# Editing a minibinder against a WXG100 protein from Rhodococcus triatomae

The surface our binder covered was largely helical, a stretch of aliphatic and aromatic side chains with charged residues among them. It belonged to a WXG100 family type VII secretion target from Rhodococcus triatomae.

Here was the target sequence: MRDNGGCEVGELNVSVDELIDASVSVENIANDIDGGVRAFAAEVDCLLSEWSGLSANQFEGSWVEWQDGASRVVEALRMSSGLLADGARSYASQDTATRENLGGIQGQL

And here was the 90-residue starting binder: SKKKARILKRLLRLQARFNRFLDRVLDDPDVDEEEIEAEEEEIEAEIDEIAEEEGEDVDDKLFRRFKKFFRKIFRDLKKVPRRVLRRLSQ

Every structure and effect I describe came from computational prediction, and none was confirmed by experiment. Each trial edited the best design so far, which I call the baseline.

Trial 1. We began in the binder's third helix, with arginine 65 to leucine. The predicted effect on affinity was highly beneficial. The arginine had formed a salt bridge with the target's Glu43, and the leucine kept the contact without the charge. With the target's Phe40 and Val44 nearby, I inferred that this spot suited a hydrophobic side chain. This became the baseline.

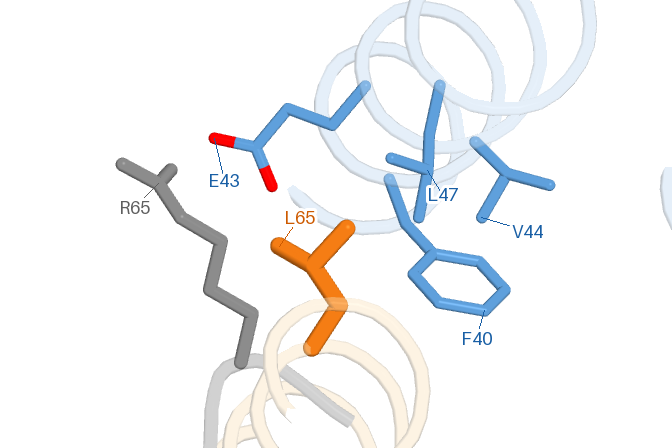
Arginine 65 to leucine beside the target's Phe40, Glu43, Val44 and Leu47, with the old side chain gray, the new one orange and target residues blue. Throughout, dashed lines are the polar contacts of just the one model drawn; the text follows the consensus of the predictions, so the two can differ.

Trial 2. Next came glutamine 15 to valine, in the first helix. Between baseline and variant, neither was predicted to bind better. Valine still touched the target's Trp66 but gave up a hydrogen bond to it, while the binder's Asn19 gained one to that residue's backbone, perhaps compensating. Gln15 stayed.

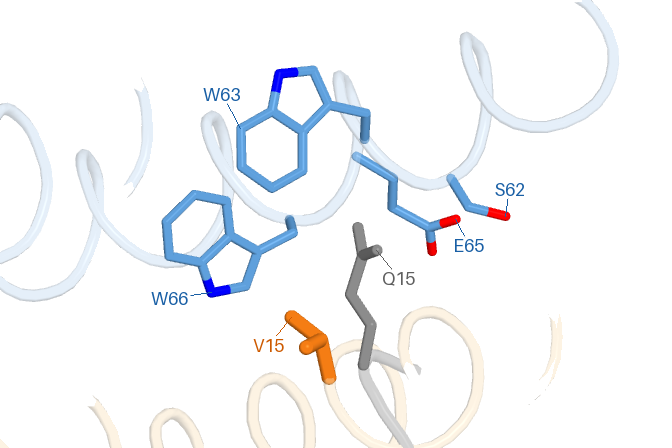
Glutamine 15 to valine, with the target's Ser62, Trp63, Glu65 and Trp66.

Trial 3. With lysine 4 to arginine, lysine 9 to arginine, asparagine 19 to phenylalanine and leucine 77 to valine, the modelled association seemed to improve. Where Asn19 had met only the target's Gly69, the ring also reached Trp66, Ala70 and Val73. Arg4 stayed against the target's Trp51, Arg9 grazed the surface, and Val77 made no lasting contact. No single edit could take the credit, and all four entered the baseline.

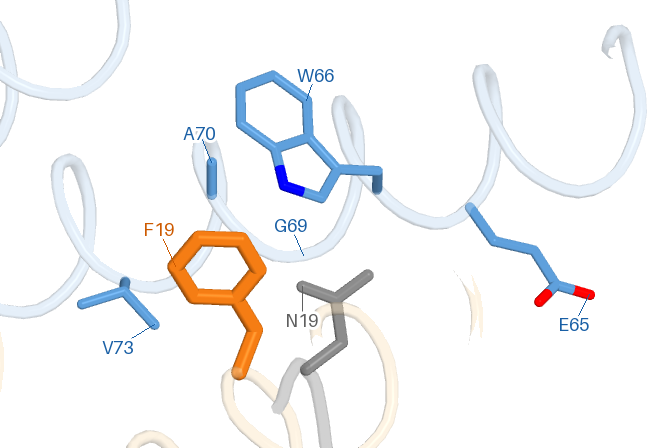
Asparagine 19 to phenylalanine, with the target's Trp66, Gly69, Ala70 and Val73.

Trial 4. If I had to sum up arginine 4 to asparagine, glutamine 15 to alanine, phenylalanine 19 to aspartate and aspartate 76 to asparagine in a word, the prediction was worse. Ala15 lost the target's Phe40 and the hydrogen bond to Trp66. Asp19 gave up Trp66 and Val73, though it hydrogen-bonded to the backbone of Ala70. Asn4 and Asn76 kept touching the target. Thinner coverage of Trp66 may have contributed, and the set was dropped.

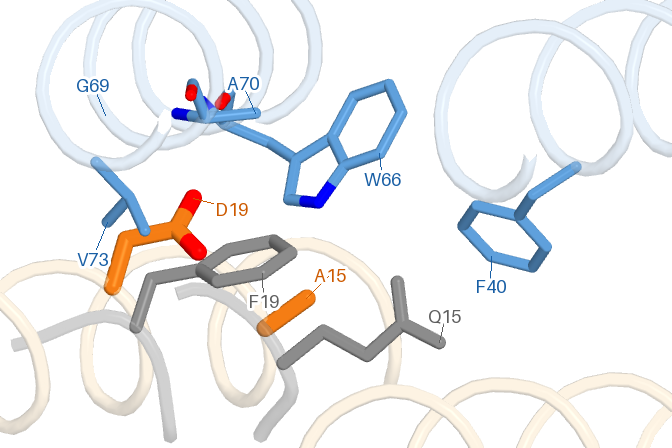
Phenylalanine 19 to aspartate and glutamine 15 to alanine, with the target's Phe40, Trp66, Gly69 and Val73.

Trial 5. We then had leucine 8 to isoleucine, glutamine 15 to phenylalanine, phenylalanine 19 to valine and arginine 87 to asparagine. The expected effect on affinity was detrimental. Ile8 kept its partners, and Asn87 gained a hydrogen bond to the backbone of the target's Glu11. But Phe15 lost Phe40 and the Trp66 hydrogen bond, and Val19 reached only Gly69. I could not separate these effects, and the baseline stood.

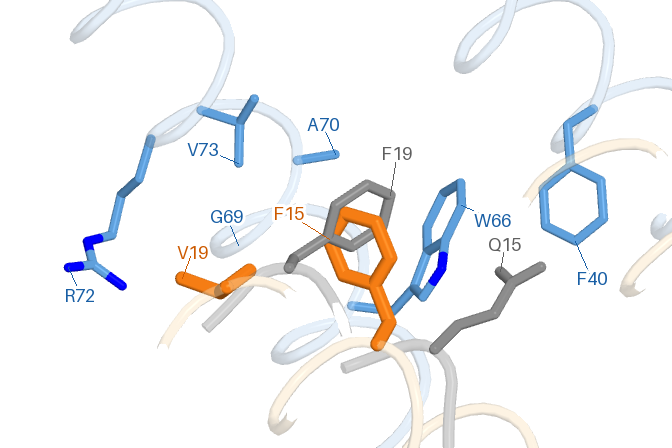
Phenylalanine 19 to valine and glutamine 15 to phenylalanine, with the target's Phe40, Trp66, Gly69 and Val73.

Trial 6. Of the baseline and the third-helix variant lysine 72 to tryptophan, the better predicted binder was the baseline. Tryptophan added contact with the target's Ile33 but sacrificed a salt bridge to Asp32, and the binder's Phe69 lost touch with Trp66. The bulky ring may have disturbed the neighboring fit. Lys72 stayed.

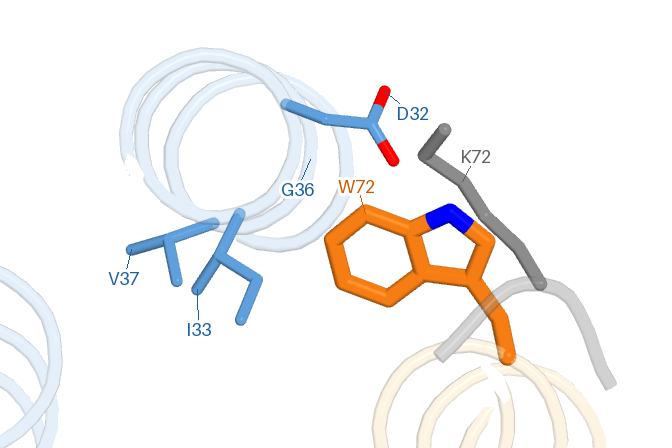
Lysine 72 to tryptophan, with the target's Asp32, Ile33, Gly36 and Val37.

Trial 7. With lysine 61 to asparagine, also in the third helix, the computed association seemed to hold. Neither side chain engaged the target consistently, so there was probably little to gain or lose. The baseline was unchanged.

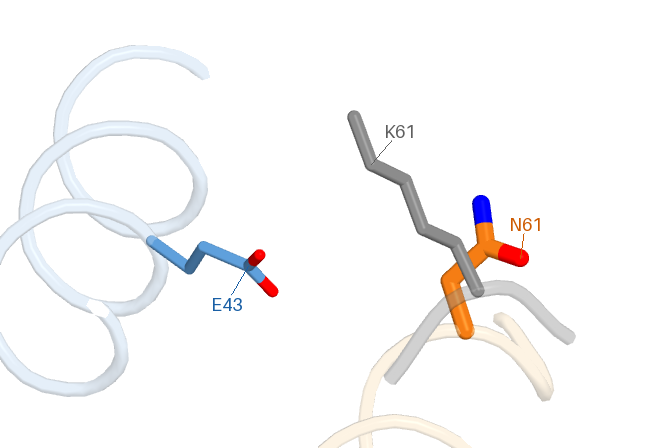
Lysine 61 to asparagine, with the target's Glu43.

Trial 8. My verdict on arginine 13 to leucine, leucine 26 to tyrosine, phenylalanine 66 to leucine and phenylalanine 69 to leucine, going by the prediction, was much worse. The binder shifted on the target. Both phenylalanines had rested against the target's Phe40, but Leu66 only brushed it, and Leu69 left Val37, Phe40 and Trp66 for Gly36. Tyr26 kept the target's Leu77, while Leu13 lost a faint contact. I suspected the missing rings, though neither was tested alone. Nothing was kept.

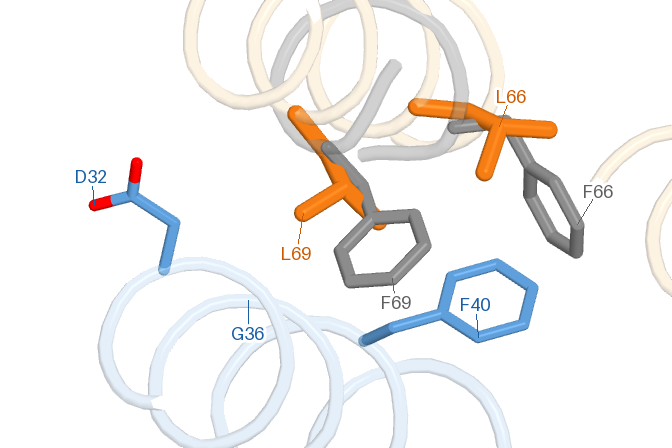
Phenylalanines 66 and 69 to leucine near the target's Asp32, Gly36 and Phe40, with the old binder laid onto the new pose.

Trial 9. For leucine 65 to glutamate, the predicted effect on affinity was severely detrimental. Leucine had lain against the target's Phe40 and Glu43, whereas glutamate found no stable partner and the binder moved. A carboxylate would be costly to bury and could repel Glu43. Since leucine had also beaten arginine, hydrophobicity looked like the requirement. Leu65 stayed.

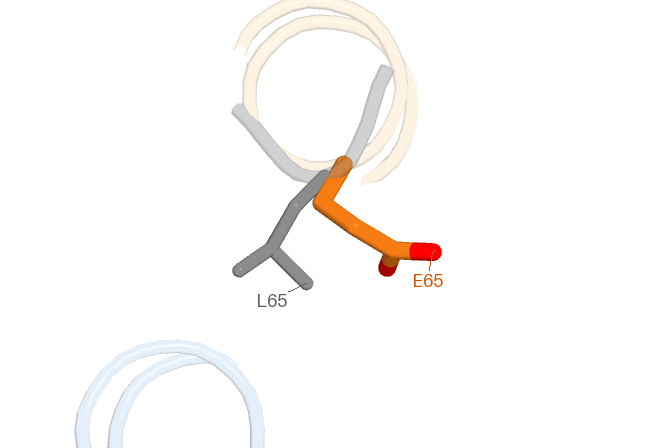
Leucine 65 to glutamate, with the old binder laid onto the new pose and no target residue close enough to draw.

Trial 10. Phenylalanine 19 to aspartate now came alone, and neither it nor the baseline was the stronger predicted binder. Aspartate surrendered the target's Trp66, Ala70 and Val73 but formed a salt bridge with Arg72, which the binder's Asp23 released. Apparently the ring was not essential, and this edit alone did not explain trial 4. Phe19 was retained.

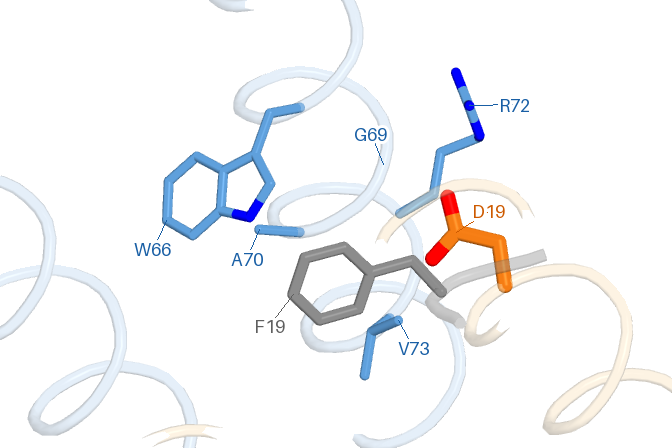
Phenylalanine 19 to aspartate, with the target's Trp66, Gly69, Ala70, Arg72 and Val73.

Trial 11. With aspartate 76 to arginine, in the third helix, the modelled association seemed to stay level. An unfavorable pairing with the target's Asp32 became a salt bridge, but the binder's Lys72 lost its own bridge to that residue. One partner had apparently just replaced another, and the baseline stood.

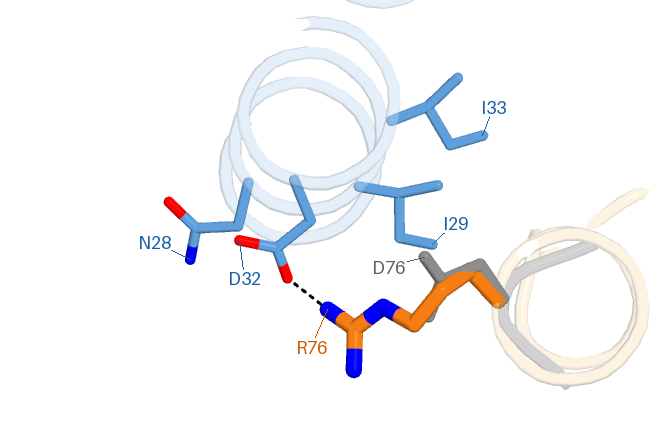
Aspartate 76 to arginine, with the target's Ile29, Asp32 and Ile33.

Trial 12. In a word, leucine 12 to tyrosine, in the first helix, was predicted to be better. Both side chains touched the target's Ser62, Trp63 and Trp66, so the partners alone did not explain the gain. An aromatic ring may have fitted the tryptophans more closely. The binder's Ala16 also reached Trp66, while its Lys72 let go of Asp32. Tyr12 joined the baseline.

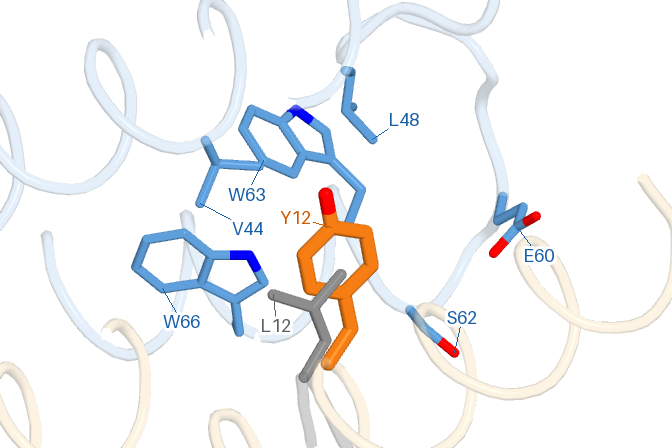
Leucine 12 to tyrosine, with the target's Ser62, Trp63 and Trp66.

Trial 13. For valine 84 to leucine, in the fourth helix, no effect on affinity was expected. The longer side chain exchanged the target's Ala22 for its Val14, Leu19 and Leu84. Touching more residues brought no evident benefit, and Val84 stayed.

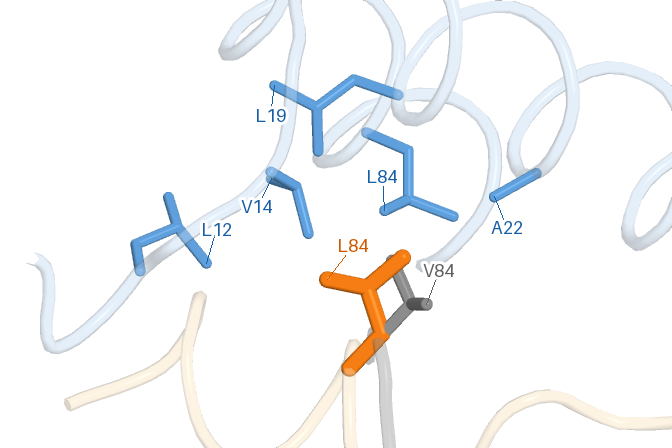
Valine 84 to leucine, with the target's Val14, Leu19, Ala22 and Leu84.

Trial 14. Between the baseline and isoleucine 73 to leucine, in the third helix, the prediction favored the baseline. Both isomers met the target's Ile33, though the binder's Lys72 lost Gly36. The contacts said little more, but isoleucine's branching may have fitted better. We kept Ile73.

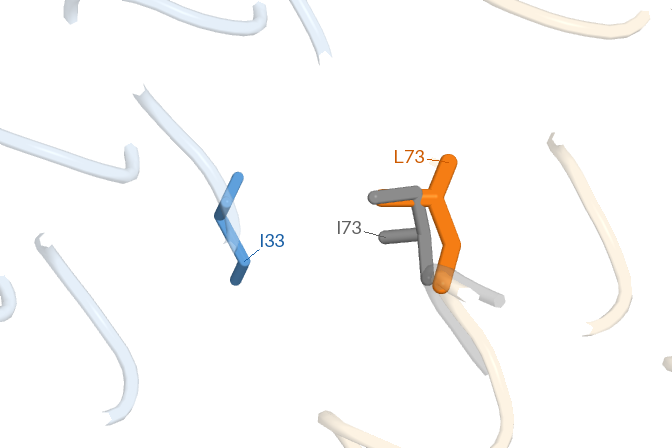
Isoleucine 73 to leucine, with the target's Ile33.

Trial 15. With phenylalanine 19 to tyrosine, lysine 68 to tyrosine, isoleucine 73 to leucine and leucine 88 to lysine, the computed association seemed to deteriorate sharply. Tyr19 retained only the target's Val73, and Tyr68 lost a glancing contact with Glu43. Lys88 abandoned the target's Leu19, Leu83 and Leu84, a patch poorly suited to a charge. Leu73 still met Ile33 but had already proved unfavorable alone, and the remaining blame could not be assigned. The set was discarded.

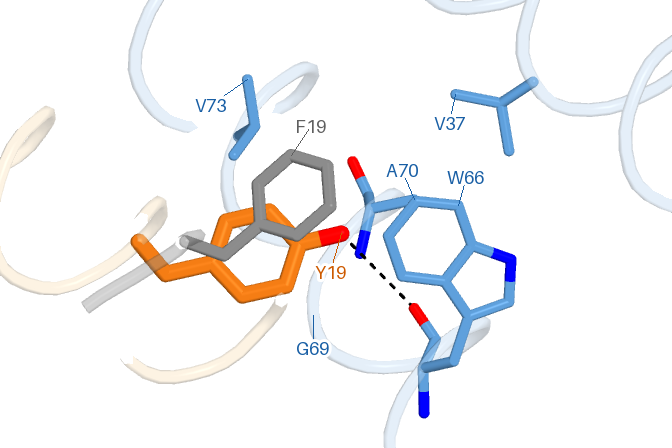
Phenylalanine 19 to tyrosine, with the target's Trp66, Gly69, Ala70 and Val73.

Trial 16. My word for serine 89 to leucine, on the prediction, was neutral. Serine had made no regular contact, and leucine reached the target's Leu83. So near the end of the binder, that contact perhaps counted for little, and Ser89 stayed.

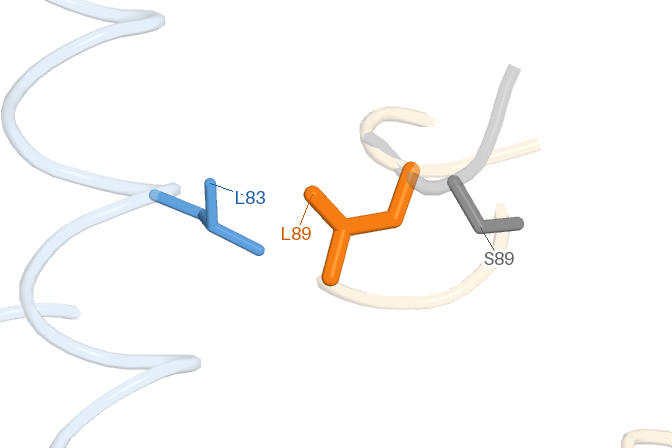
Serine 89 to leucine, with the target's Leu83.

The best design overall came from trial 12 and carried Arg4, Arg9, Tyr12, Phe19, Leu65 and Val77. It was predicted to bind far better than the start, with a confidently modelled interface.

Its sequence was: SKKRARILRRLYRLQARFFRFLDRVLDDPDVDEEEIEAEEEEIEAEIDEIAEEEGEDVDDKLFRLFKKFFRKIFRDVKKVPRRVLRRLSQ

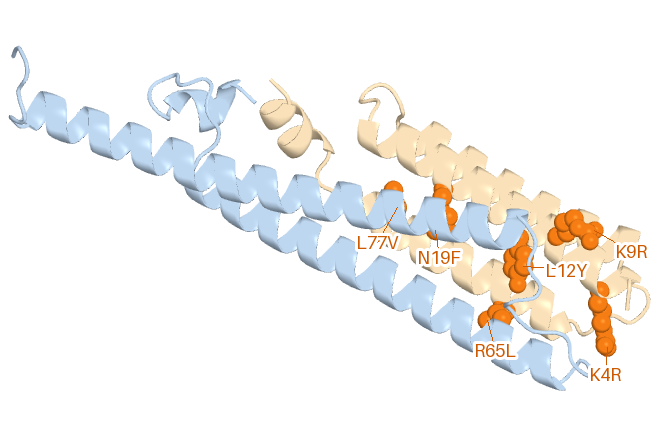
The final complex, with the target pale blue, the binder pale orange and side chains that differ from the start as orange spheres.

So what did this target want? Most clearly, the predictions favored hydrophobic leucine at binder position 65, against the target's Phe40, Glu43 and Val44. They also favored tyrosine at 12, beside the target's Trp63 and Trp66, and isoleucine at 73, against its Ile33. The binder's Phe66 and Phe69 over the target's Phe40, and its Leu88 on the leucine patch, looked worth preserving, though they were changed only in groups. Binder positions 15, 19, 61, 76, 84 and 89 each tolerated a single edit.

The predictions argued against a charge at 65, tryptophan at 72, leucine at 73, and editing 15 and 19 together, at least in the combinations tried. They favored a well-fitted hydrophobic and aromatic interface, and a new salt bridge or extra contact was not in itself enough.